A binder for this site on aldehyde dehydrogenase from Beijerinckiaceae has to satisfy two kinds of chemistry at once. Strands present aromatic and aliphatic side chains that favor burial, while neighboring loops carry charges that need water or a polar partner. The binder here is a nanobody, numbered sequentially along its chain rather than by an antibody scheme. All structures and binding outcomes below are computed estimates, and none has been measured.

Target sequence, possibly one domain of the enzyme: MAEKRVVDEGNQDDMGRILGYYVYADTEIWFEDDKVSRKDGPAVITPDGVERYYVNGKEITVEVRDFFAEHRWNPKKALSTPEKVAAFQEKFCK

Starting nanobody: QVQLQESGGGLVQPGGSLRLSCAASGTDIGGKLMGWYRQAPGKERELVASIIVPDITKYAESVEGRFTISRDNVKNTLYLQMNSLKPEDTAMYYCRDESSRSWGQGTQVTVSS

Predicted complex (target, then binder):
Amino acid sequence: MAEKRVVDEGNQDDMGRILGYYVYADTEIWFEDDKVSRKDGPAVITPDGVERYYVNGKEITVEVRDFFAEHRWNPKKALSTPEKVAAFQEKFCK
Amino acid sequence: QVQLQESGGGLVQPGGSLRLSCAASGTDIGGKLMGWYRQAPGKERELVASIIVPDITKYAESVEGRFTISRDNVKNTLYLQMNSLKPEDTAMYYCRDESSRSWGQGTQVTVSS
Repeated sequence: MAEKRVVDEGNQDDMGRILGYYVYADTEIWFEDDKVSRKDGPAVITPDGVERYYVNGKEITVEVRDFFAEHRWNPKKALSTPEKVAAFQEKFCK
Repeated sequence: QVQLQESGGGLVQPGGSLRLSCAASGTDIGGKLMGWYRQAPGKERELVASIIVPDITKYAESVEGRFTISRDNVKNTLYLQMNSLKPEDTAMYYCRDESSRSWGQGTQVTVSS
């Protein structure tokens, strides 16, 4: 498991790979394999609480919100169980 | 191998504009932390701008409001739009893939009255 790191504006770029959870420009960001990505929740959470979804560096927020609506999942708790996470991963992470 | 190629530099008068490009190959740059750096003669290379995703960017204080970093994921190309150029902006400009530590060869920007 990657350790939590803070990607600070201008002084973290010499640490090599960027893995795990970071705060960058007041935004919460998850990285996997050097790209913005998270497979069990939103990969970007802005300071105002807006949740955005990325897998392998690609934003899929609209597609994910549609998927939540199709399943009638509450967007604020959508990925709250292992079953919902597995369904998310099957749809978006293959 | 990640390869980065800068272009778009040149000689420009103060107040002018240039758009730098950094064509990437060997990796898909979408969603990666990418940066533009510059190095003037006799000075250390310094960060000018960085980007993770379209609305998550950072700028050096000296260029804020004048420079804009962006990325075209279809063309796999990083850009730096440079407006209101000043003689102090004269430098060799480099793009960097921060995770792979890869640099381009640089493109010269010269702002001269």

Each round mutates the parent, meaning the best design so far. Mutations always refer to the nanobody.

## Round 1

What does L33→F/T57→Y, spanning CDR1 and CDR2, do to binding? It is expected to reduce affinity sharply. In the parent, L33 rests against the target's I18 and Y24, while T57 only grazes target A25. The variant cannot be placed reliably on the target. A rigid ring may fit poorly where leucine sits, but the two mutations cannot be separated here. The starting design remains the parent.

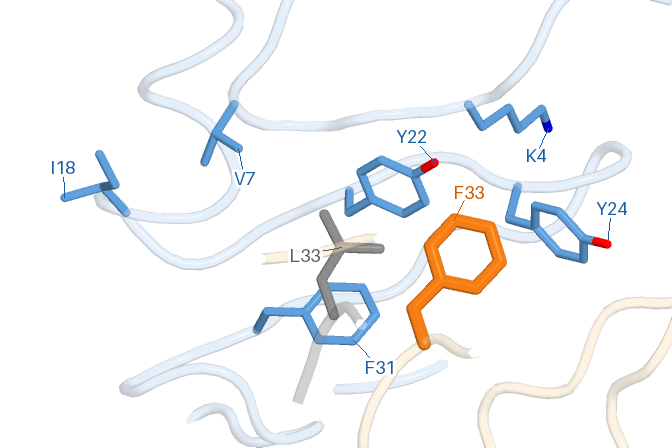
L33→F near target I18, Y22, Y24 and F31, with the old side chain gray, the new one orange and target residues blue. These views use one predicted model apiece and draw its polar contacts as dashes; the text goes by what most predictions agree on, which may be fewer bonds.

## Round 2

How does V53→L/T57→Y, both in CDR2, fare? This pair is expected to enhance affinity. L53 keeps valine's partners, target V36 and Y54, and its extra carbon may fill that hydrophobic space better. Y57 brushes target Y24 as well as A25, and the nanobody's K58 now leans on A25. Neither mutation can take sole credit, and both pass into the new parent. Since tyrosine is acceptable at 57 here, L33→F becomes the likelier cause of the previous loss.

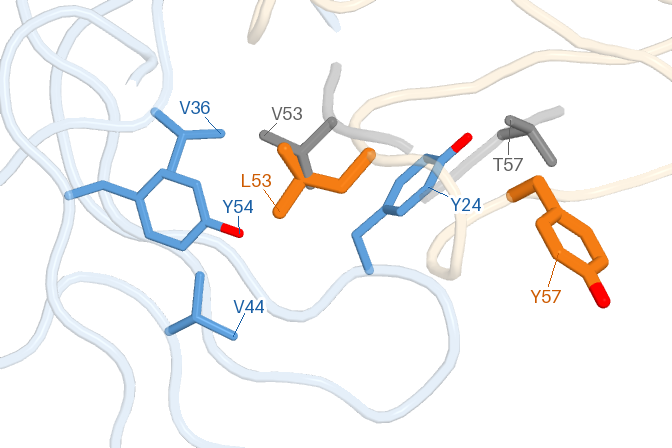
V53→L/T57→Y with target Y24, V36, V44 and Y54.

## Round 3

What follows from K32→Y in CDR1 together with L53→V in CDR2? Predicted affinity falls steeply. The parent's K32 lies along target D34 and K35, and L53 meets V36 and Y54, but the variant has no dependable binding mode. Valine at 53 supported a complex in the starting design, so suspicion falls on replacing a flexible, charged lysine with a ring beside a charged loop. Both mutations are dropped.

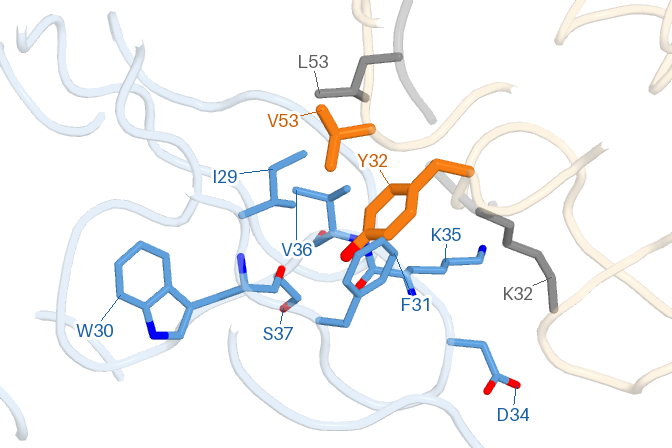
K32→Y/L53→V laid onto the parent's pose, with target F31, D34, K35 and V36.

## Round 4

What happens with G31→M in CDR1? A large reduction in affinity is expected. The backbone of G31 hydrogen-bonds to the backbone of target V36, and with methionine no convincing complex emerges. Such a bond brings the chains very close, perhaps leaving no room for a side chain. The parent keeps glycine.

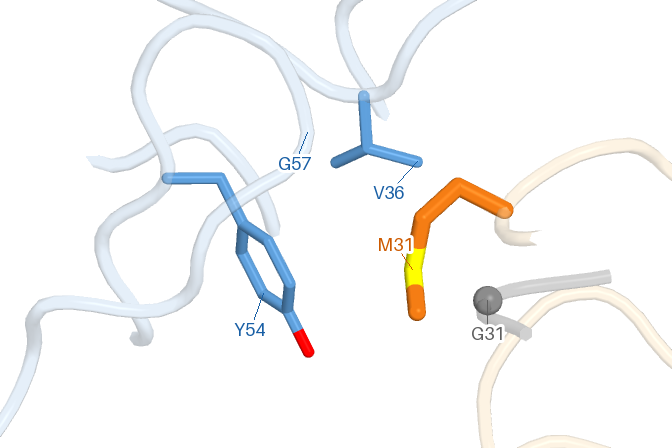
G31→M with target V36, Y54 and G57.

## Round 5

How does G31→R compare with the parent? It is also expected to reduce affinity greatly. The model finds no settled placement to replace the one in which G31 pairs with target V36. Arginine is charged and methionine is nonpolar, so their shared bulk is a more plausible explanation than polarity. The mutation is discarded.

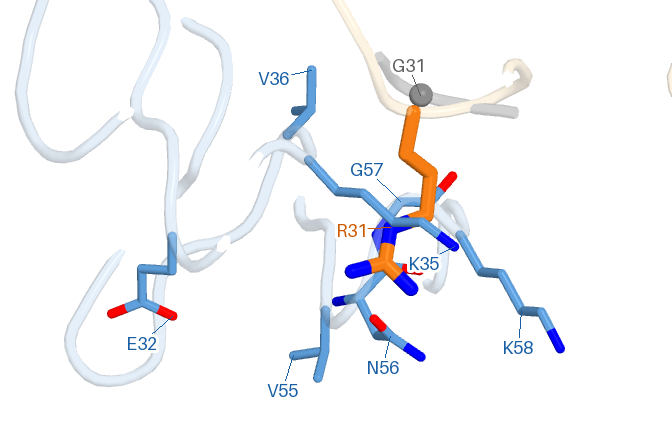
G31→R laid onto the parent's pose, with target E32, K35, V36 and K58.

## Round 6

What is the effect of S99→K in CDR3? Affinity is expected to decline. Serine sits against target I18 and D34. Lysine retains D34 and adds a salt bridge with D33 and a backbone hydrogen bond to R17, but it loses I18 and the nanobody shifts on the target. Accommodating a larger residue may cost more than the new bonds repay, so S99 stays.

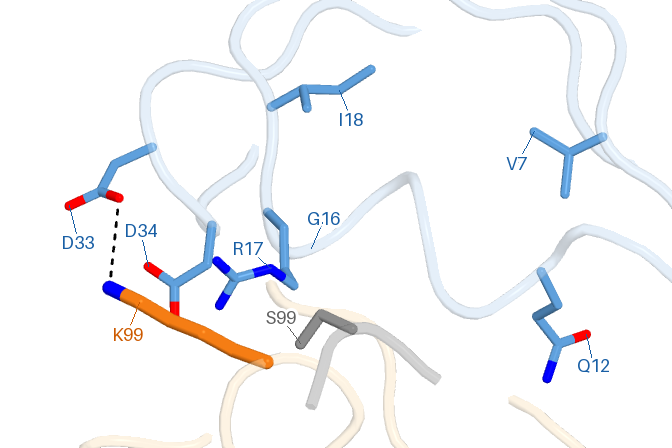
S99→K with target R17, I18, D33 and D34.

## Round 7

Where does D28→Y in CDR1 leave the design? Its predicted affinity is far lower. D28 forms a salt bridge with target K35, which neutral tyrosine cannot reproduce, and the variant's position on the target is uncertain. The charge pair probably helps anchor CDR1. Aspartate is retained.

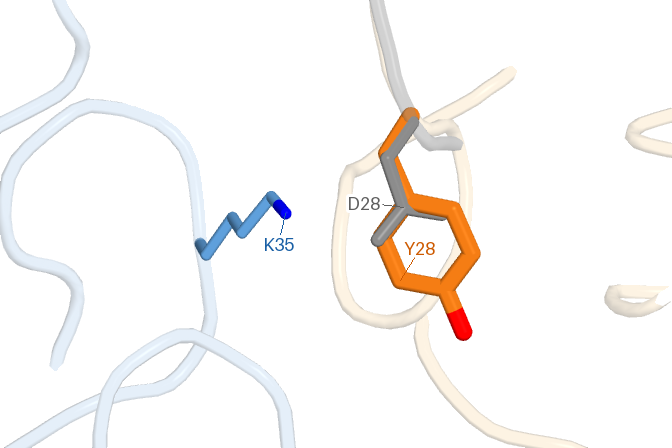
D28→Y laid onto the parent's pose, with target K35.

## Round 8

What does I52→Q in CDR2 do? It is expected to reduce affinity severely. I52 nestles among target Y24, I29 and F31, whereas the glutamine variant yields no trustworthy complex. An amide buried among these side chains would likely give up water without finding good replacement partners. The parent is unchanged.

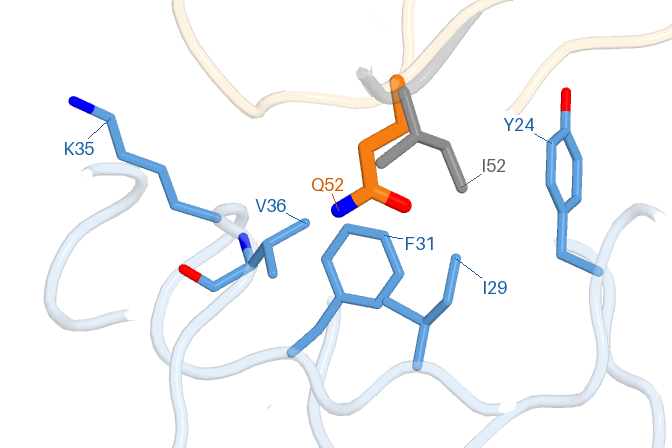
I52→Q laid onto the parent's pose, with target Y24, I29 and F31.

## Round 9

How does D28→N/S99→W, in CDR1 and CDR3, turn out? The prediction is for reduced affinity. N28 makes a backbone hydrogen bond to target K35 in place of the salt bridge, and W99 lies against R17, D33 and D34 but leaves I18. The nanobody moves, bringing its I52 onto target Y22 and its K58 away from A25. Lost charge at 28 and added bulk at 99 both echo earlier rounds, and either could be responsible. Neither is kept.

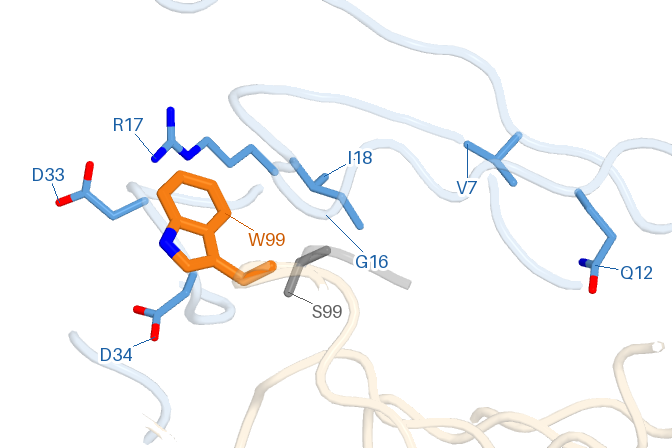
S99→W with target R17, I18, D33 and D34.

## Round 10

What comes of G31→V in CDR1? Expected affinity drops a long way. The parent's backbone pairing with target V36 again gives way to a complex that cannot be modelled with confidence. Even this compact side chain is not accepted, suggesting that the position needs glycine's minimal size or its backbone freedom. G31 remains.

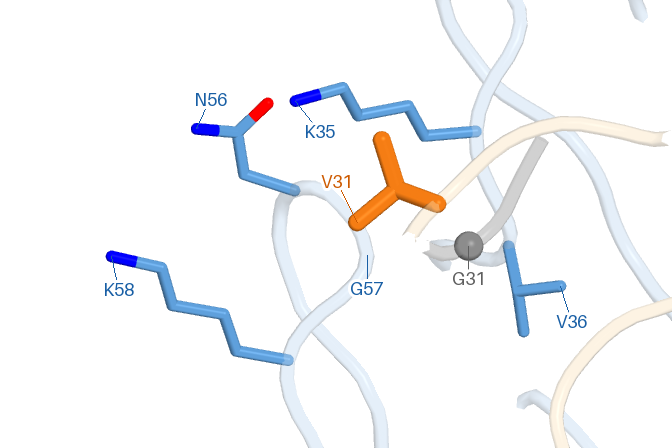
G31→V laid onto the parent's pose, with target K35, V36 and G57.

## Round 11

What about G30→E, one residue earlier in CDR1? This mutation is expected to enhance affinity. G30 makes only glancing contact with target K35 and G57, while glutamate reaches target K58 and forms a salt bridge. That added charge pair probably explains the gain, and it shows that adjacent glycines can have very different tolerances. E30 joins the parent.

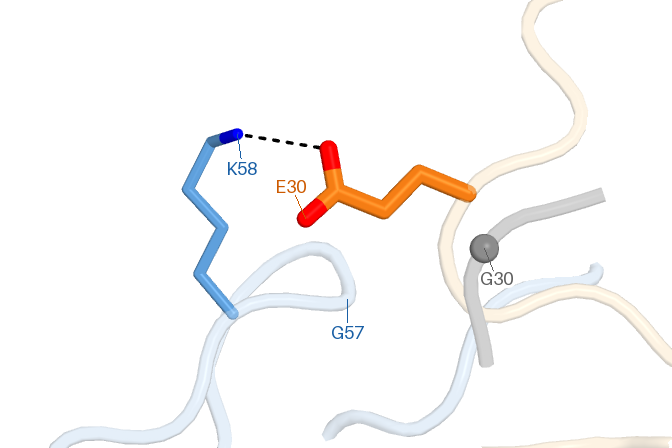
G30→E with target G57 and K58.

## Round 12

How does the design respond to I52→V in CDR2? Predicted affinity rises. In the current parent, I52 contacts target Y24 and F31, and valine reaches I29 as well, although the nanobody's S99 loses touch with I18. Unlike glutamine, valine stays nonpolar and branched, and its smaller size may let the loop seat more snugly. V52 is carried forward.

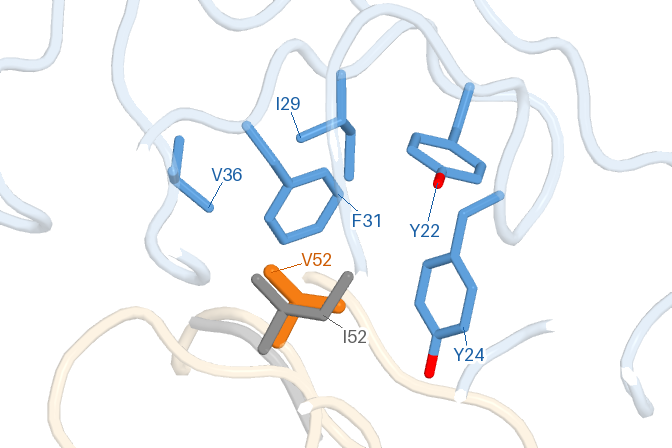
I52→V with target Y24, I29 and F31.

## Round 13

What results from S50→L in CDR2 combined with S100→H in CDR3? The pair is expected to reduce affinity drastically. S50 hydrogen-bonds to target Y24, but leucine merely skims it. S100 has no lasting contact, and histidine only grazes target D34. The nanobody shifts, pulling its L33 off Y24 and its V52 off Y24 and I29. Losing serine's hydrogen bonding is the more plausible cause, though it is not tested alone. Both serines stay.

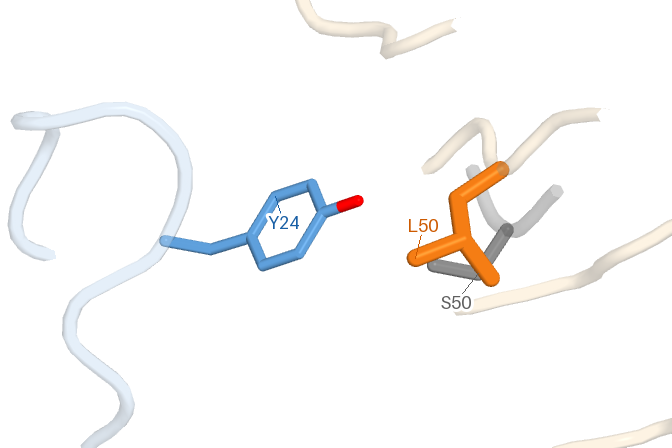
S50→L with target Y24.

## Round 14

What difference does I56→M in CDR2 make? Affinity is expected to fall. Methionine keeps isoleucine's contacts with target Y24 and I29 and adds T27, so the contacts alone do not explain the loss. A flexible chain may pay more to become ordered than a branched one does. The parent keeps I56.

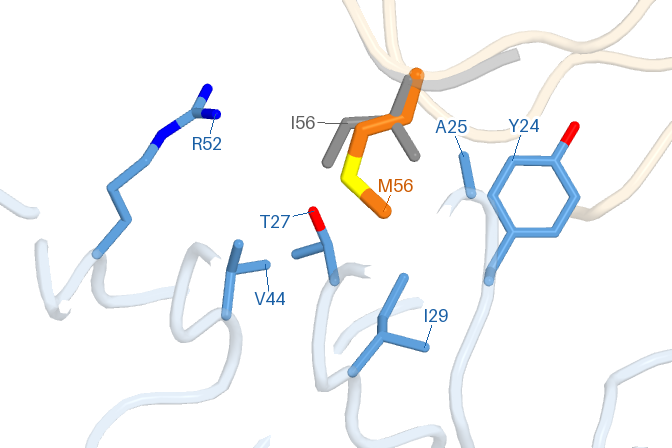
I56→M with target Y24, T27 and I29.

## Round 15

How does D28→I in CDR1 perform? A major loss of affinity is predicted. The salt bridge with target K35 dwindles to a faint touch, and the nanobody's V52 loses target I29. Every replacement tried at 28 removes the negative charge and appears in a poorer design, which suggests that the charge itself matters. D28 stays.

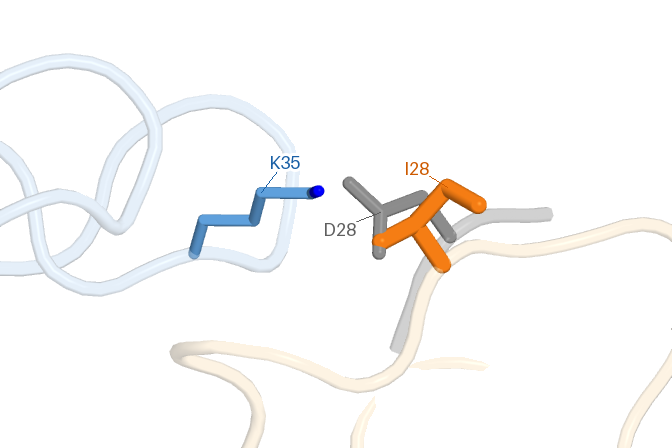
D28→I with target K35.

## Round 16

What does Y57→V in CDR2 bring? It is expected to reduce affinity. Both residues only brush target Y24 and A25, and the nanobody's I56 even gains contact with T27, so the contacts offer no clear reason. The comparison does favor tyrosine over valine here, and Y57 is kept.

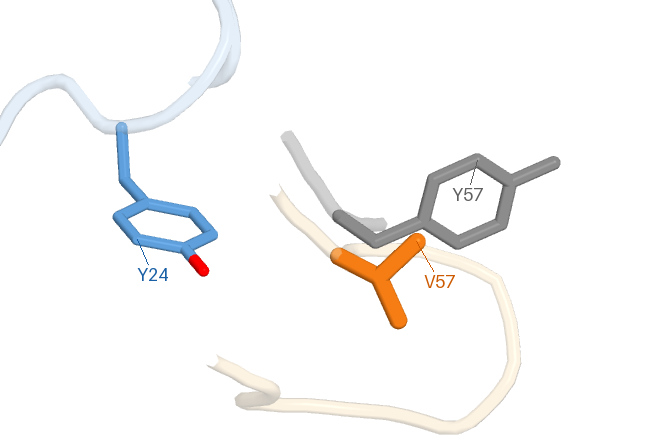
Y57→V with target Y24.

## What this target wants

The best design comes from round 12 and carries G30→E/I52→V/V53→L/T57→Y. Its predicted affinity is far above that of the starting nanobody, although the modelled interface is only moderately certain.

Final nanobody: QVQLQESGGGLVQPGGSLRLSCAASGTDIEGKLMGWYRQAPGKERELVASIVLPDIYKYAESVEGRFTISRDNVKNTLYLQMNSLKPEDTAMYYCRDESSRSWGQGTQVTVSS

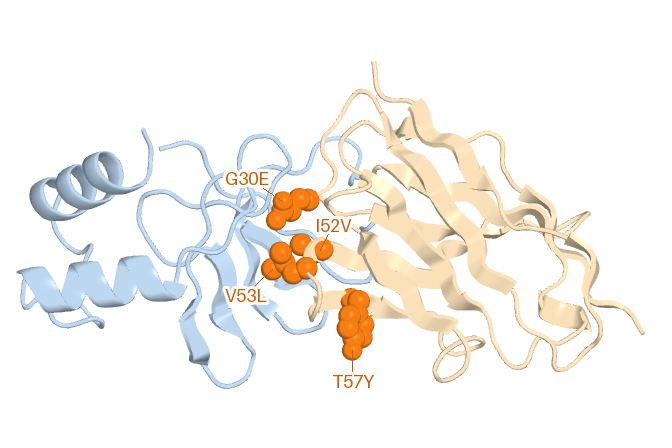
The whole final complex, with the target pale blue, the nanobody pale orange and side chains that differ from the start as orange spheres.

In CDR1, the predictions favor acidic side chains at 28 and 30, facing target K35 and K58, and glycine at 31 for backbone pairing with target V36. They support keeping K32 and L33, though aromatic replacements there are tried only alongside other mutations.

In CDR2, they favor branched nonpolar residues: V52 against target Y24, I29 and F31, L53 against V36 and Y54, and I56 against Y24 and I29. The evidence for L53 comes only from paired mutations. Tyrosine is preferred over valine at 57, and S50 appears useful for hydrogen bonding to target Y24. D55 pairs with target R52 but is never varied. In CDR3, a small serine is favored at 99, beside target D34.

The predictions argue against adding a side chain at 31, removing the charge at 28, putting a polar group at 52, using methionine at 56, or adding bulk at 50 or 99. New contacts alone are a poor guide, especially when the nanobody has to shift to make them.